Antibody variants against UPF0235 protein DRN28_04125

The target is the archaeal UPF0235 protein DRN28_04125: MGRVEVVVKPSGKRSAVTGYDPWRGAFRVEVRAPPVKGRANSEVEEILAELLLVRRASVRVVGGATSRHKVVEVEGLSDEEISSRLKRACGEY

The starting antibody Fv, numbered sequentially along each chain: VH: DVKLQESGGGLVQPGGSLKLSCAASGFTFSDFTMSWVRQTPEKRLEWVAYITRVRGEKYYPDTVKGRFTISRDNAKNTLYLQMNSLKEDTAMYYCARLPSMLTGEYESEVWGAGTTVTVSS VL: DIQMTQSPSSLSASLGGKVTITCKASQDIDDSLAWYQHKPGKGPRLLIHYADDLDPGIPSRFSGSGSGRDYSFSISNLEPEDIATYYCLQYRKGVTFGGGTKLEIK

All structures and binding effects here are computed, not measured.

What happens with light-chain p.Ala34Leu and p.Tyr91Leu? Ala34 grazes target Arg24, while Tyr91 rests against target Asp21, Trp23 and Arg24.

Prediction: This candidate ranks lower than the starting design, which remains the running best. Leu34 adds little, and Leu91 keeps Trp23 and makes a backbone hydrogen bond to target Arg28 but loses Asp21 and Arg24. Leucine may cover this patch less well than a broad ring.

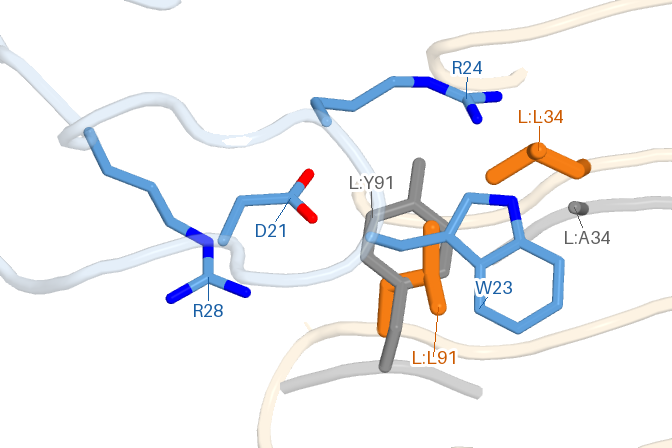
Light-chain p.Tyr91Leu and p.Ala34Leu near target Asp21, Trp23, Arg24 and Arg28, with old side chains gray, new ones orange and target residues blue. The close-ups each come from a single predicted structure, whose polar contacts are dashed; the text follows the consensus of the predictions, so the two can differ.

How do heavy-chain p.Glu109Tyr and light-chain p.Asp53Tyr fare? Glu109, in CDR-H3, forms a salt bridge with target Arg24, and Asp53, in CDR-L2, hydrogen-bonds to target His69.

Prediction: The candidate is predicted to bind far more weakly. The tyrosines lie against target Trp23 and Ser67 respectively, and both polar links disappear. Removing negative charge beside a basic surface is a likely cost.

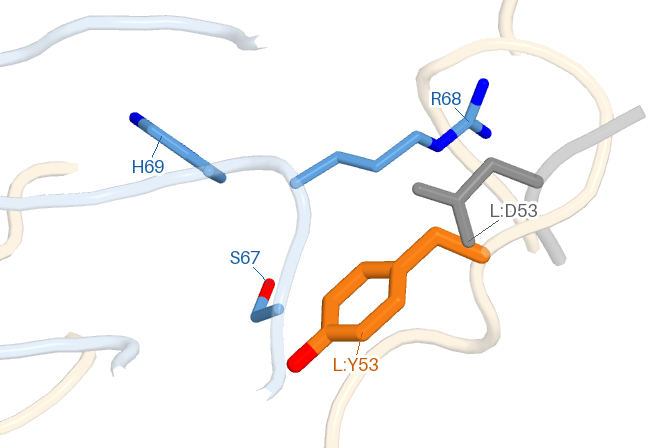
Light-chain p.Asp53Tyr with target Ser67, Arg68 and His69.

What about heavy-chain p.Leu102Ala with p.Glu109Ile? Leu102 lies along target strand residues Arg3 and Glu5, with a backbone hydrogen bond to Arg3, and Glu109 pairs with target Arg24.

Prediction: The pair is predicted to be deleterious. Ala102 only skims the strand, and Ile109 finds no lasting partner. Either loss could account for the drop.

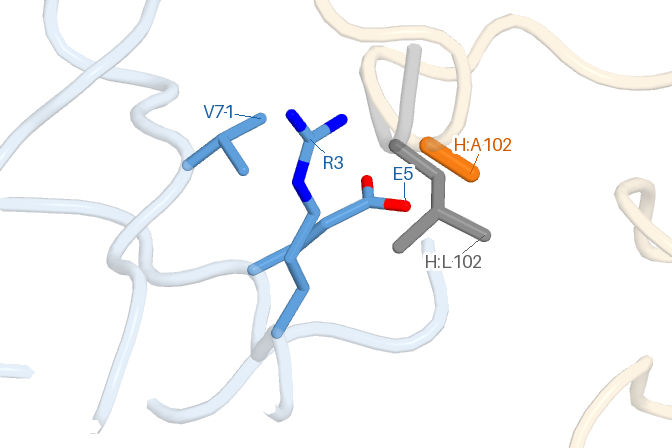
Heavy-chain p.Leu102Ala with target Arg3, Glu5 and Val71.

What follows from heavy-chain p.Leu102Val and light-chain p.Tyr91Gln? The leucine meets target Arg3 and Glu5, and the tyrosine, in CDR-L3, covers target Asp21, Trp23 and Arg24.

Prediction: This candidate ranks far lower. Val102 loses the backbone bond and most of the packing. Gln91 keeps Trp23 and gains a backbone bond to target Arg28, but leaves Asp21 and Arg24. Two separate patches seem to loosen at once.

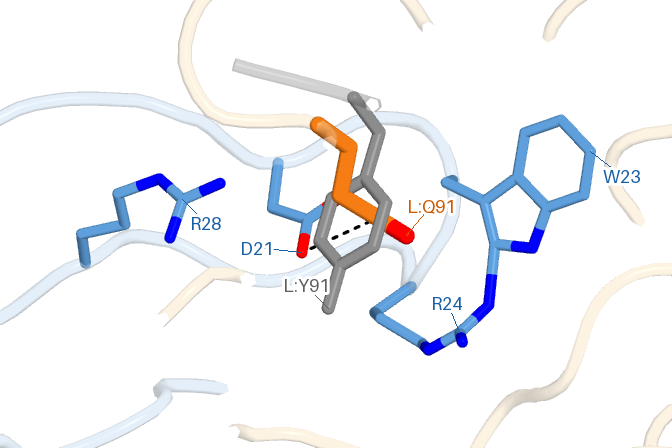
Light-chain p.Tyr91Gln with target Asp21, Trp23, Arg24 and Arg28.

How does the antibody respond to heavy-chain p.Pro99Asp and p.Glu109Tyr plus light-chain p.Leu89Phe? Pro99 and Glu109 both contact target Arg24, and Leu89 touches target Trp23.

Prediction: Binding is predicted to be far weaker. The complex cannot be modelled reliably, so no new contacts can explain why. Crowding near Trp23 is one possibility.

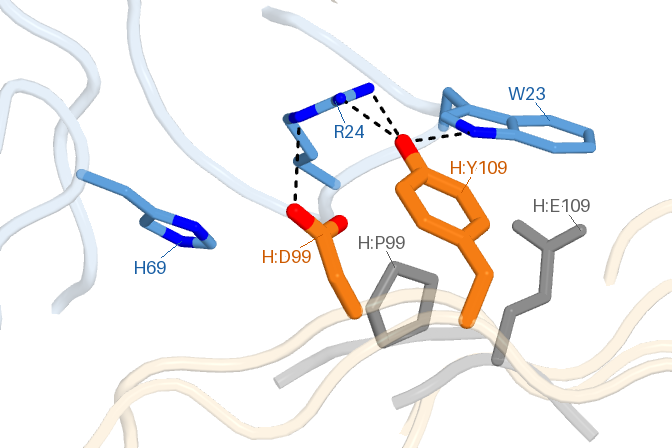
Heavy-chain p.Pro99Asp and p.Glu109Tyr with target Trp23, Arg24 and His69.

What do heavy-chain p.Leu98Ile and p.Ser100Ala do? In CDR-H3, Leu98 sits against target Trp23 and Ser100 hydrogen-bonds to target Glu5.

Prediction: The candidate is predicted to bind more weakly. Ile98 still meets Trp23, but Ala100 has no hydroxyl for Glu5, and heavy-chain Leu102 loses its hold on target Arg3. The loop probably sits less well along the strand.

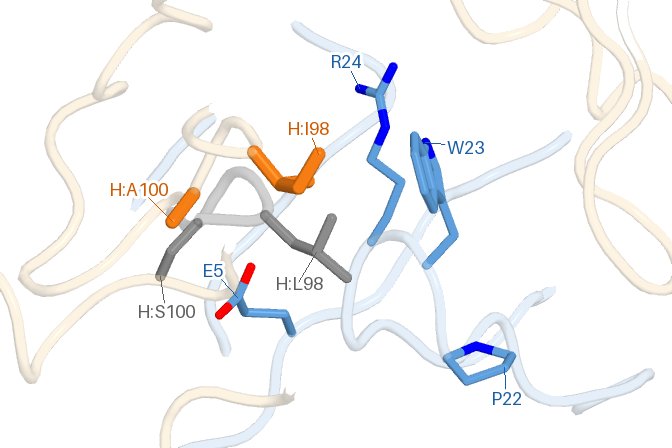
Heavy-chain p.Leu98Ile and p.Ser100Ala with target Glu5, Pro22, Trp23 and Arg24.

What is the effect of heavy-chain p.Gly104Tyr with p.Glu109Asp? Gly104 brushes target Arg3, Gly63 and Val71, while Glu109 bridges to target Arg24.

Prediction: Together they are predicted to be neutral, and the starting design stays the running best. Tyr104 hydrogen-bonds to target Arg3 and Glu73 and also lies against Val62 and Val71. The shorter Asp109 no longer holds Arg24, so a gain and a loss may cancel.

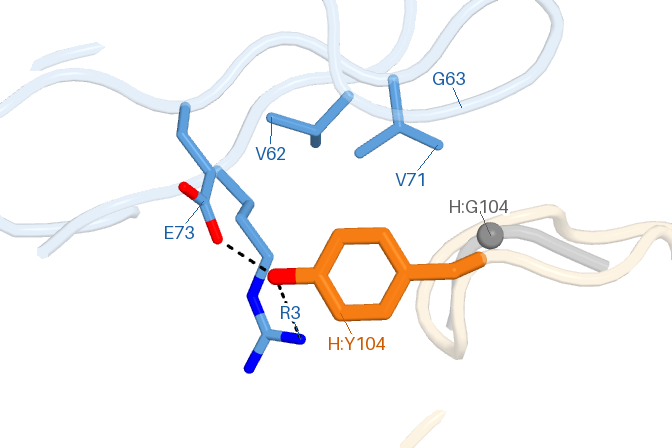
Heavy-chain p.Gly104Tyr with target Arg3, Val62, Gly63, Val71 and Glu73.

Where do heavy-chain p.Leu98Phe and light-chain p.His49Asn leave the design? Leu98 contacts target Trp23, and His49, a framework residue, hydrogen-bonds to target Arg24 and His69.

Prediction: The candidate ranks lower. Phe98 reaches both Trp23 and Arg24, but Asn49 makes neither hydrogen bond. Heavy-chain Pro99 and light-chain Tyr50 also lose Arg24, suggesting that the fit around it is disturbed.

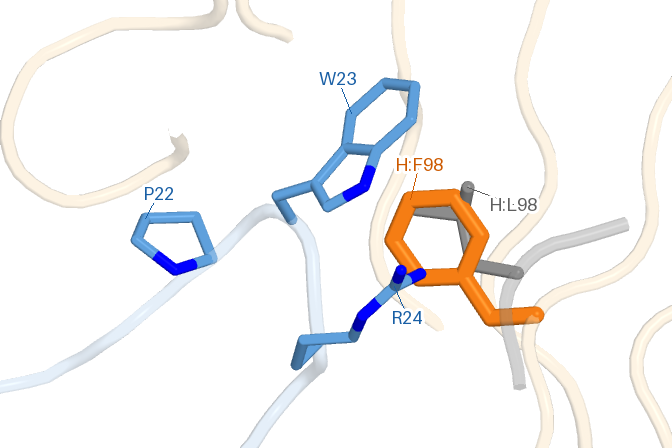
Heavy-chain p.Leu98Phe with target Pro22, Trp23 and Arg24.

What comes of heavy-chain p.Tyr50Arg and p.Leu102Phe with light-chain p.Leu89Ala? The original residues touch, in order, target Pro22, target Arg3 and Glu5, and target Trp23.

Prediction: The combination is predicted to be deleterious. Arg50 meets Pro22 and Trp23 and bonds to the Pro22 backbone. However, Phe102 keeps only Arg3 and Ala89 falls out of contact, which may leave a gap beside Trp23.

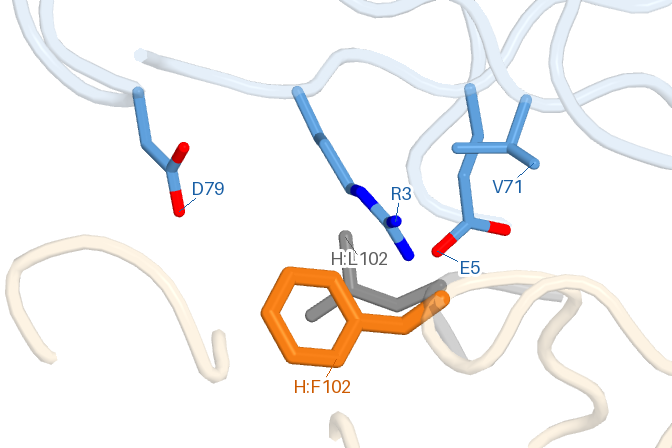
Heavy-chain p.Leu102Phe with target Arg3, Glu5, Val71 and Asp79.

How do heavy-chain p.Pro99Leu and light-chain p.Asp53Glu compare with the running best? Pro99 rests against target Arg24, and Asp53 hydrogen-bonds to target His69.

Prediction: This candidate is predicted to bind more tightly and becomes the running best, carrying both changes forward. Leu99 keeps Arg24. The longer Glu53 hydrogen-bonds to target Ser67 and the Arg68 backbone, and light-chain Asp31 gains a salt bridge to Arg68, although light-chain Asp30 and Ser32 let go of target Arg28. Better engagement of the Arg68 loop is a plausible reason, but neither change is tested alone.

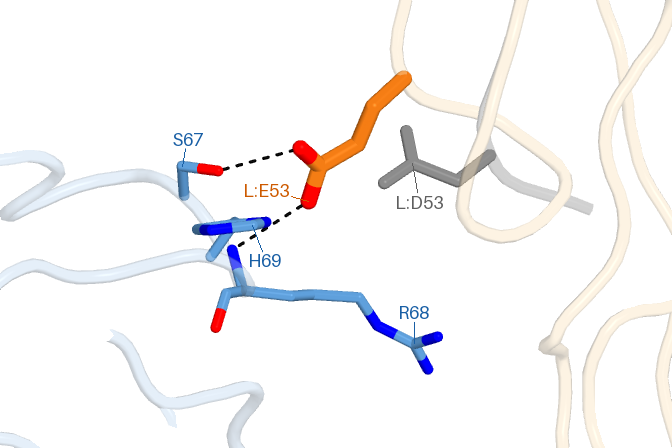
Light-chain p.Asp53Glu with target Ser67, Arg68 and His69.

What results from heavy-chain p.Leu98Val and p.Leu102Asn with light-chain p.Tyr50Arg? Leu98 touches target Trp23, and Leu102 lines target Arg3, Val4 and Glu5. Tyr50 nestles among target Val7, Arg24, Arg68 and His69, hydrogen-bonding to the last.

Prediction: The candidate ranks far below the running best. Val98 trades Trp23 for Arg24, and Asn102 retains only its backbone bond. Arg50 loses Arg24 and His69 and brings positive charge close to Arg68, so repulsion probably compounds the lost packing.

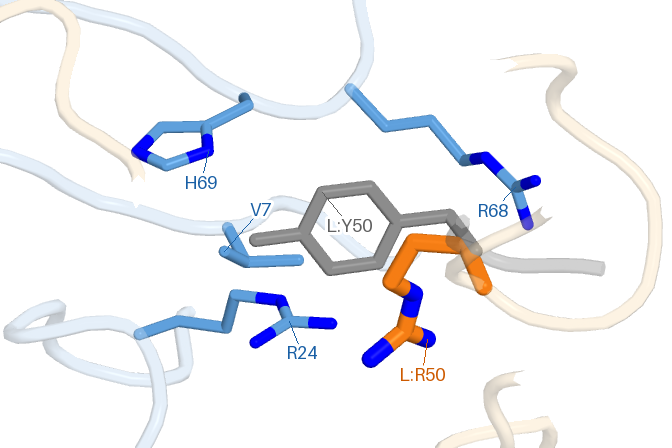
Light-chain p.Tyr50Arg with target Val7, Arg24, Arg68 and His69.

What if the changes are heavy-chain p.Leu102His and light-chain p.Tyr50Phe? Leu102 lies along target Arg3 to Glu5, while Tyr50 combines ring packing with a hydrogen bond to target His69.

Prediction: Weaker binding is predicted. His102 makes backbone bonds to Arg3 and Glu5 but gives up the packing. Phe50 preserves the ring contacts and gains a backbone bond to target Arg68, yet loses the bond to His69. The leucine's packing, the tyrosine's hydroxyl or both may matter.

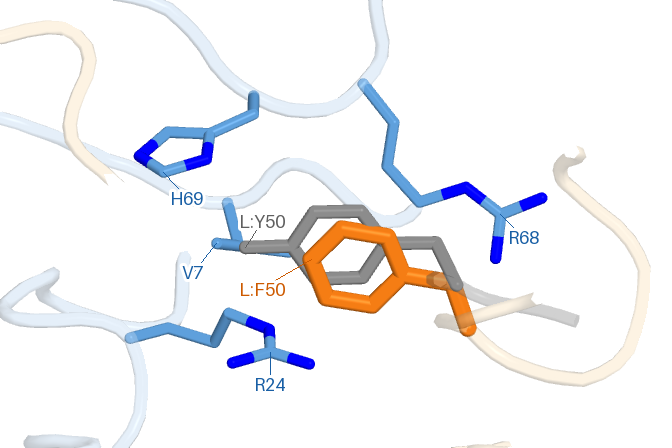
Light-chain p.Tyr50Phe with target Val7, Arg24, Arg68 and His69.

What happens on pairing heavy-chain p.Leu98Tyr with p.Glu109Trp? Leu98 contacts target Trp23, and Glu109 forms the salt bridge to neighbouring Arg24.

Prediction: These changes are predicted to be strongly deleterious. No dependable binding arrangement emerges, so the cause is uncertain. Two large rings may overfill the space, and the acidic partner for Arg24 is gone.

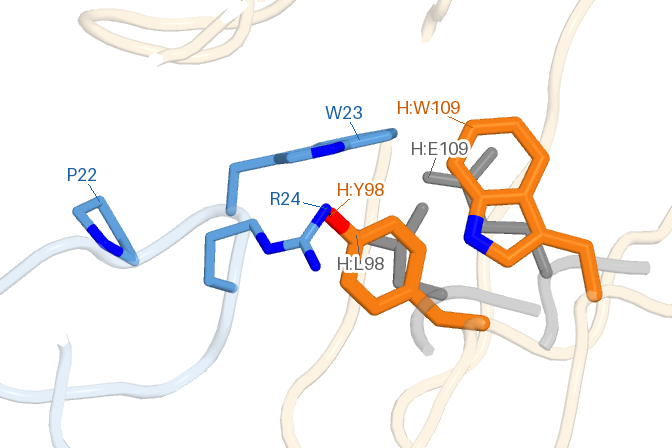
Heavy-chain p.Leu98Tyr and p.Glu109Trp with target Pro22, Trp23 and Arg24.

How do heavy-chain p.Arg55Gly and p.Glu107Ile fare with light-chain p.Glu53Asp? Arg55 skims target helix residues Glu80 and Ser84, Glu107 has no regular partner, and Glu53 holds target Ser67 and Arg68.

Prediction: The candidate ranks far lower. Its placement on the target is too uncertain for contacts to explain this. Asp53 is compatible with a modelled complex in the starting design, so that reversal is unlikely to be the whole cause.

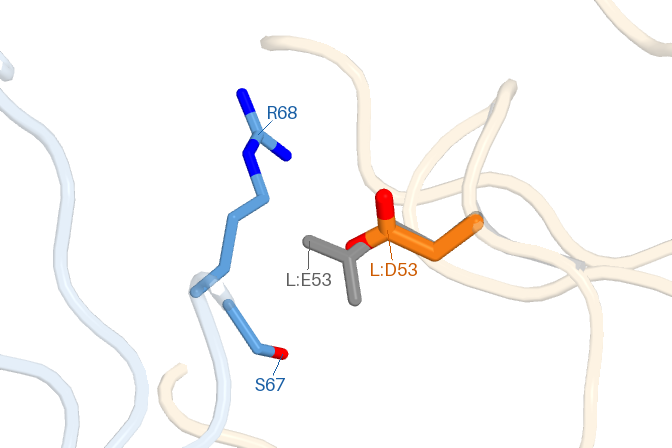
Light-chain p.Glu53Asp, laid onto the earlier design's pose, with target Ser67 and Arg68.

What about heavy-chain p.Thr33Val, p.Arg55Phe and p.Tyr106Met? Thr33, in CDR-H1, grazes target Pro22. Arg55, in CDR-H2, brushes target Glu80 and Ser84, and Tyr106 makes no lasting contact.

Prediction: Tighter binding is predicted, and all three changes pass into the new running best. Phe55 settles against target Glu80, Ser83 and Ser84, while Val33 and Met106 make only glancing contacts. A flat ring on the helix is the most visible gain, though its share cannot be separated from the others.

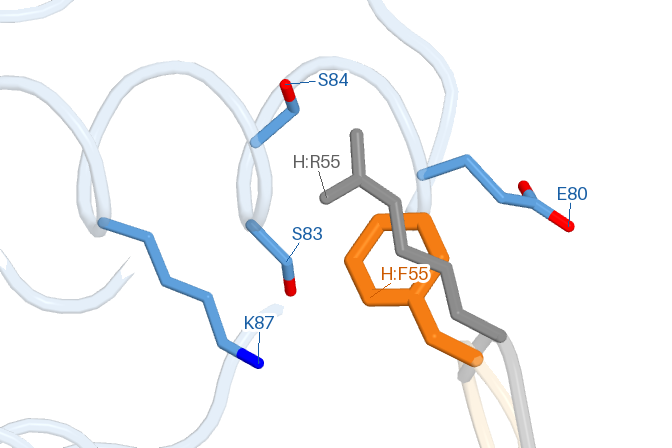
Heavy-chain p.Arg55Phe with target Glu80, Ser83, Ser84 and Lys87.

What do heavy-chain p.Glu57Met and p.Leu99Asp bring? Glu57 forms a salt bridge with target Lys87, and Leu99 leans against target Arg24.

Prediction: The candidate is predicted to bind far more weakly. Met57 scarcely reaches Lys87, while Asp99 forms a new salt bridge with Arg24. Both candidates containing Asp99 rank far lower, hinting that this position prefers nonpolar packing, although losing the Lys87 bridge could also be costly.

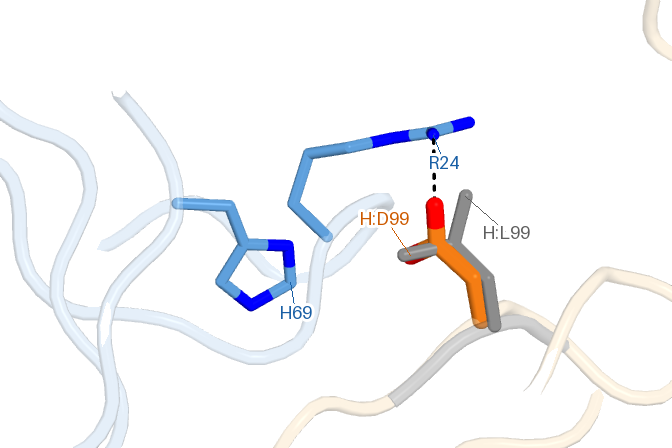
Heavy-chain p.Leu99Asp with target Arg24 and His69.

What is the outcome of heavy-chain p.Phe55Leu with light-chain p.Tyr50Leu and p.Tyr91Lys? Phe55 lies on the target helix, Tyr50 sits among target Val7, Arg24, Arg68 and His69, and Tyr91 covers target Trp23 and Arg24.

Prediction: This candidate ranks lower, leaving the running best in place. Leu55 still meets the helix, but Leu50 loses His69. Lys91 pairs with target Asp21 while placing positive charge near Arg24. The new salt bridge apparently does not repay the loss of the rings.

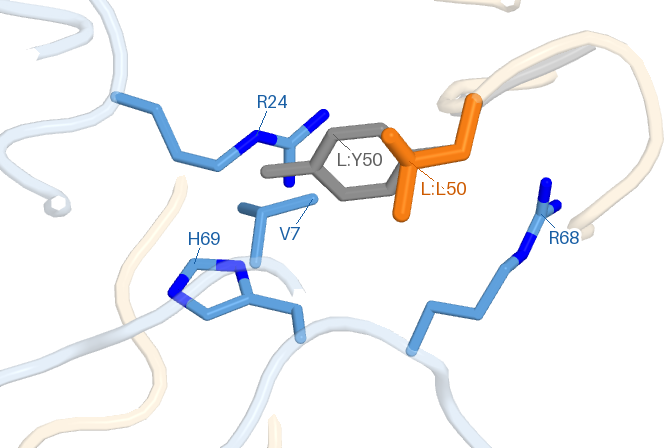
Light-chain p.Tyr50Leu with target Val7, Arg24, Arg68 and His69.

The overall best carries heavy-chain p.Thr33Val, p.Arg55Phe, p.Pro99Leu and p.Tyr106Met with light-chain p.Asp53Glu. It ranks far higher than the starting design, and its interface is predicted with confidence.

Its sequence is: VH: DVKLQESGGGLVQPGGSLKLSCAASGFTFSDFVMSWVRQTPEKRLEWVAYITRVFGEKYYPDTVKGRFTISRDNAKNTLYLQMNSLKEDTAMYYCARLLSMLTGEMESEVWGAGTTVTVSS VL: DIQMTQSPSSLSASLGGKVTITCKASQDIDDSLAWYQHKPGKGPRLLIHYADELDPGIPSRFSGSGSGRDYSFSISNLEPEDIATYYCLQYRKGVTFGGGTKLEIK

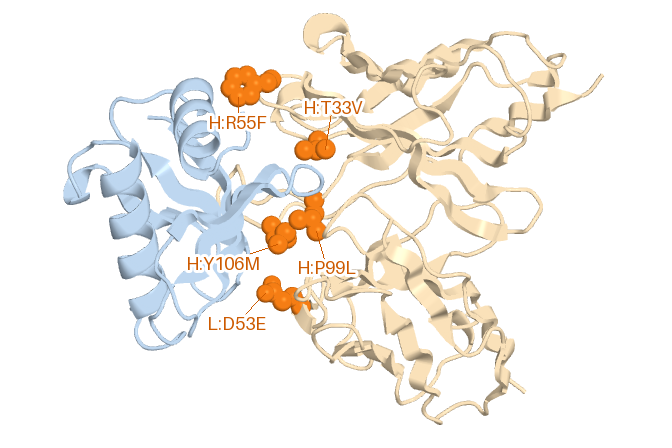
The whole final complex, with the target pale blue, the binder pale orange and side chains that differ from the start as orange spheres.

What does this target want from a binder? Because every candidate combines changes, preferences at single positions are inferences. Around target Trp23 and Arg24, the predictions favor leucines at heavy-chain 98 and 99 and light-chain 89, tyrosine at light-chain 91, and heavy-chain Glu109 to pair with the arginine. Along the target's Arg3 to Glu5 strand, they favor the hydroxyl of heavy-chain Ser100, the packing of Leu102 and backbone hydrogen bonds from CDR-H3.

At the target's Ser67 to His69 loop, the predictions favor light-chain Tyr50 and Glu53, with nearby acidic residues facing Arg68. On the target helix, they favor heavy-chain Phe55, flanked by Arg53 for target Asp79 and Glu57 for target Lys87. They disfavor large rings at heavy-chain 98 and 109, aspartate at heavy-chain 99, shrinking heavy-chain Leu102, and replacing light-chain Tyr50 or Tyr91, including with positive charges beside the target's arginines.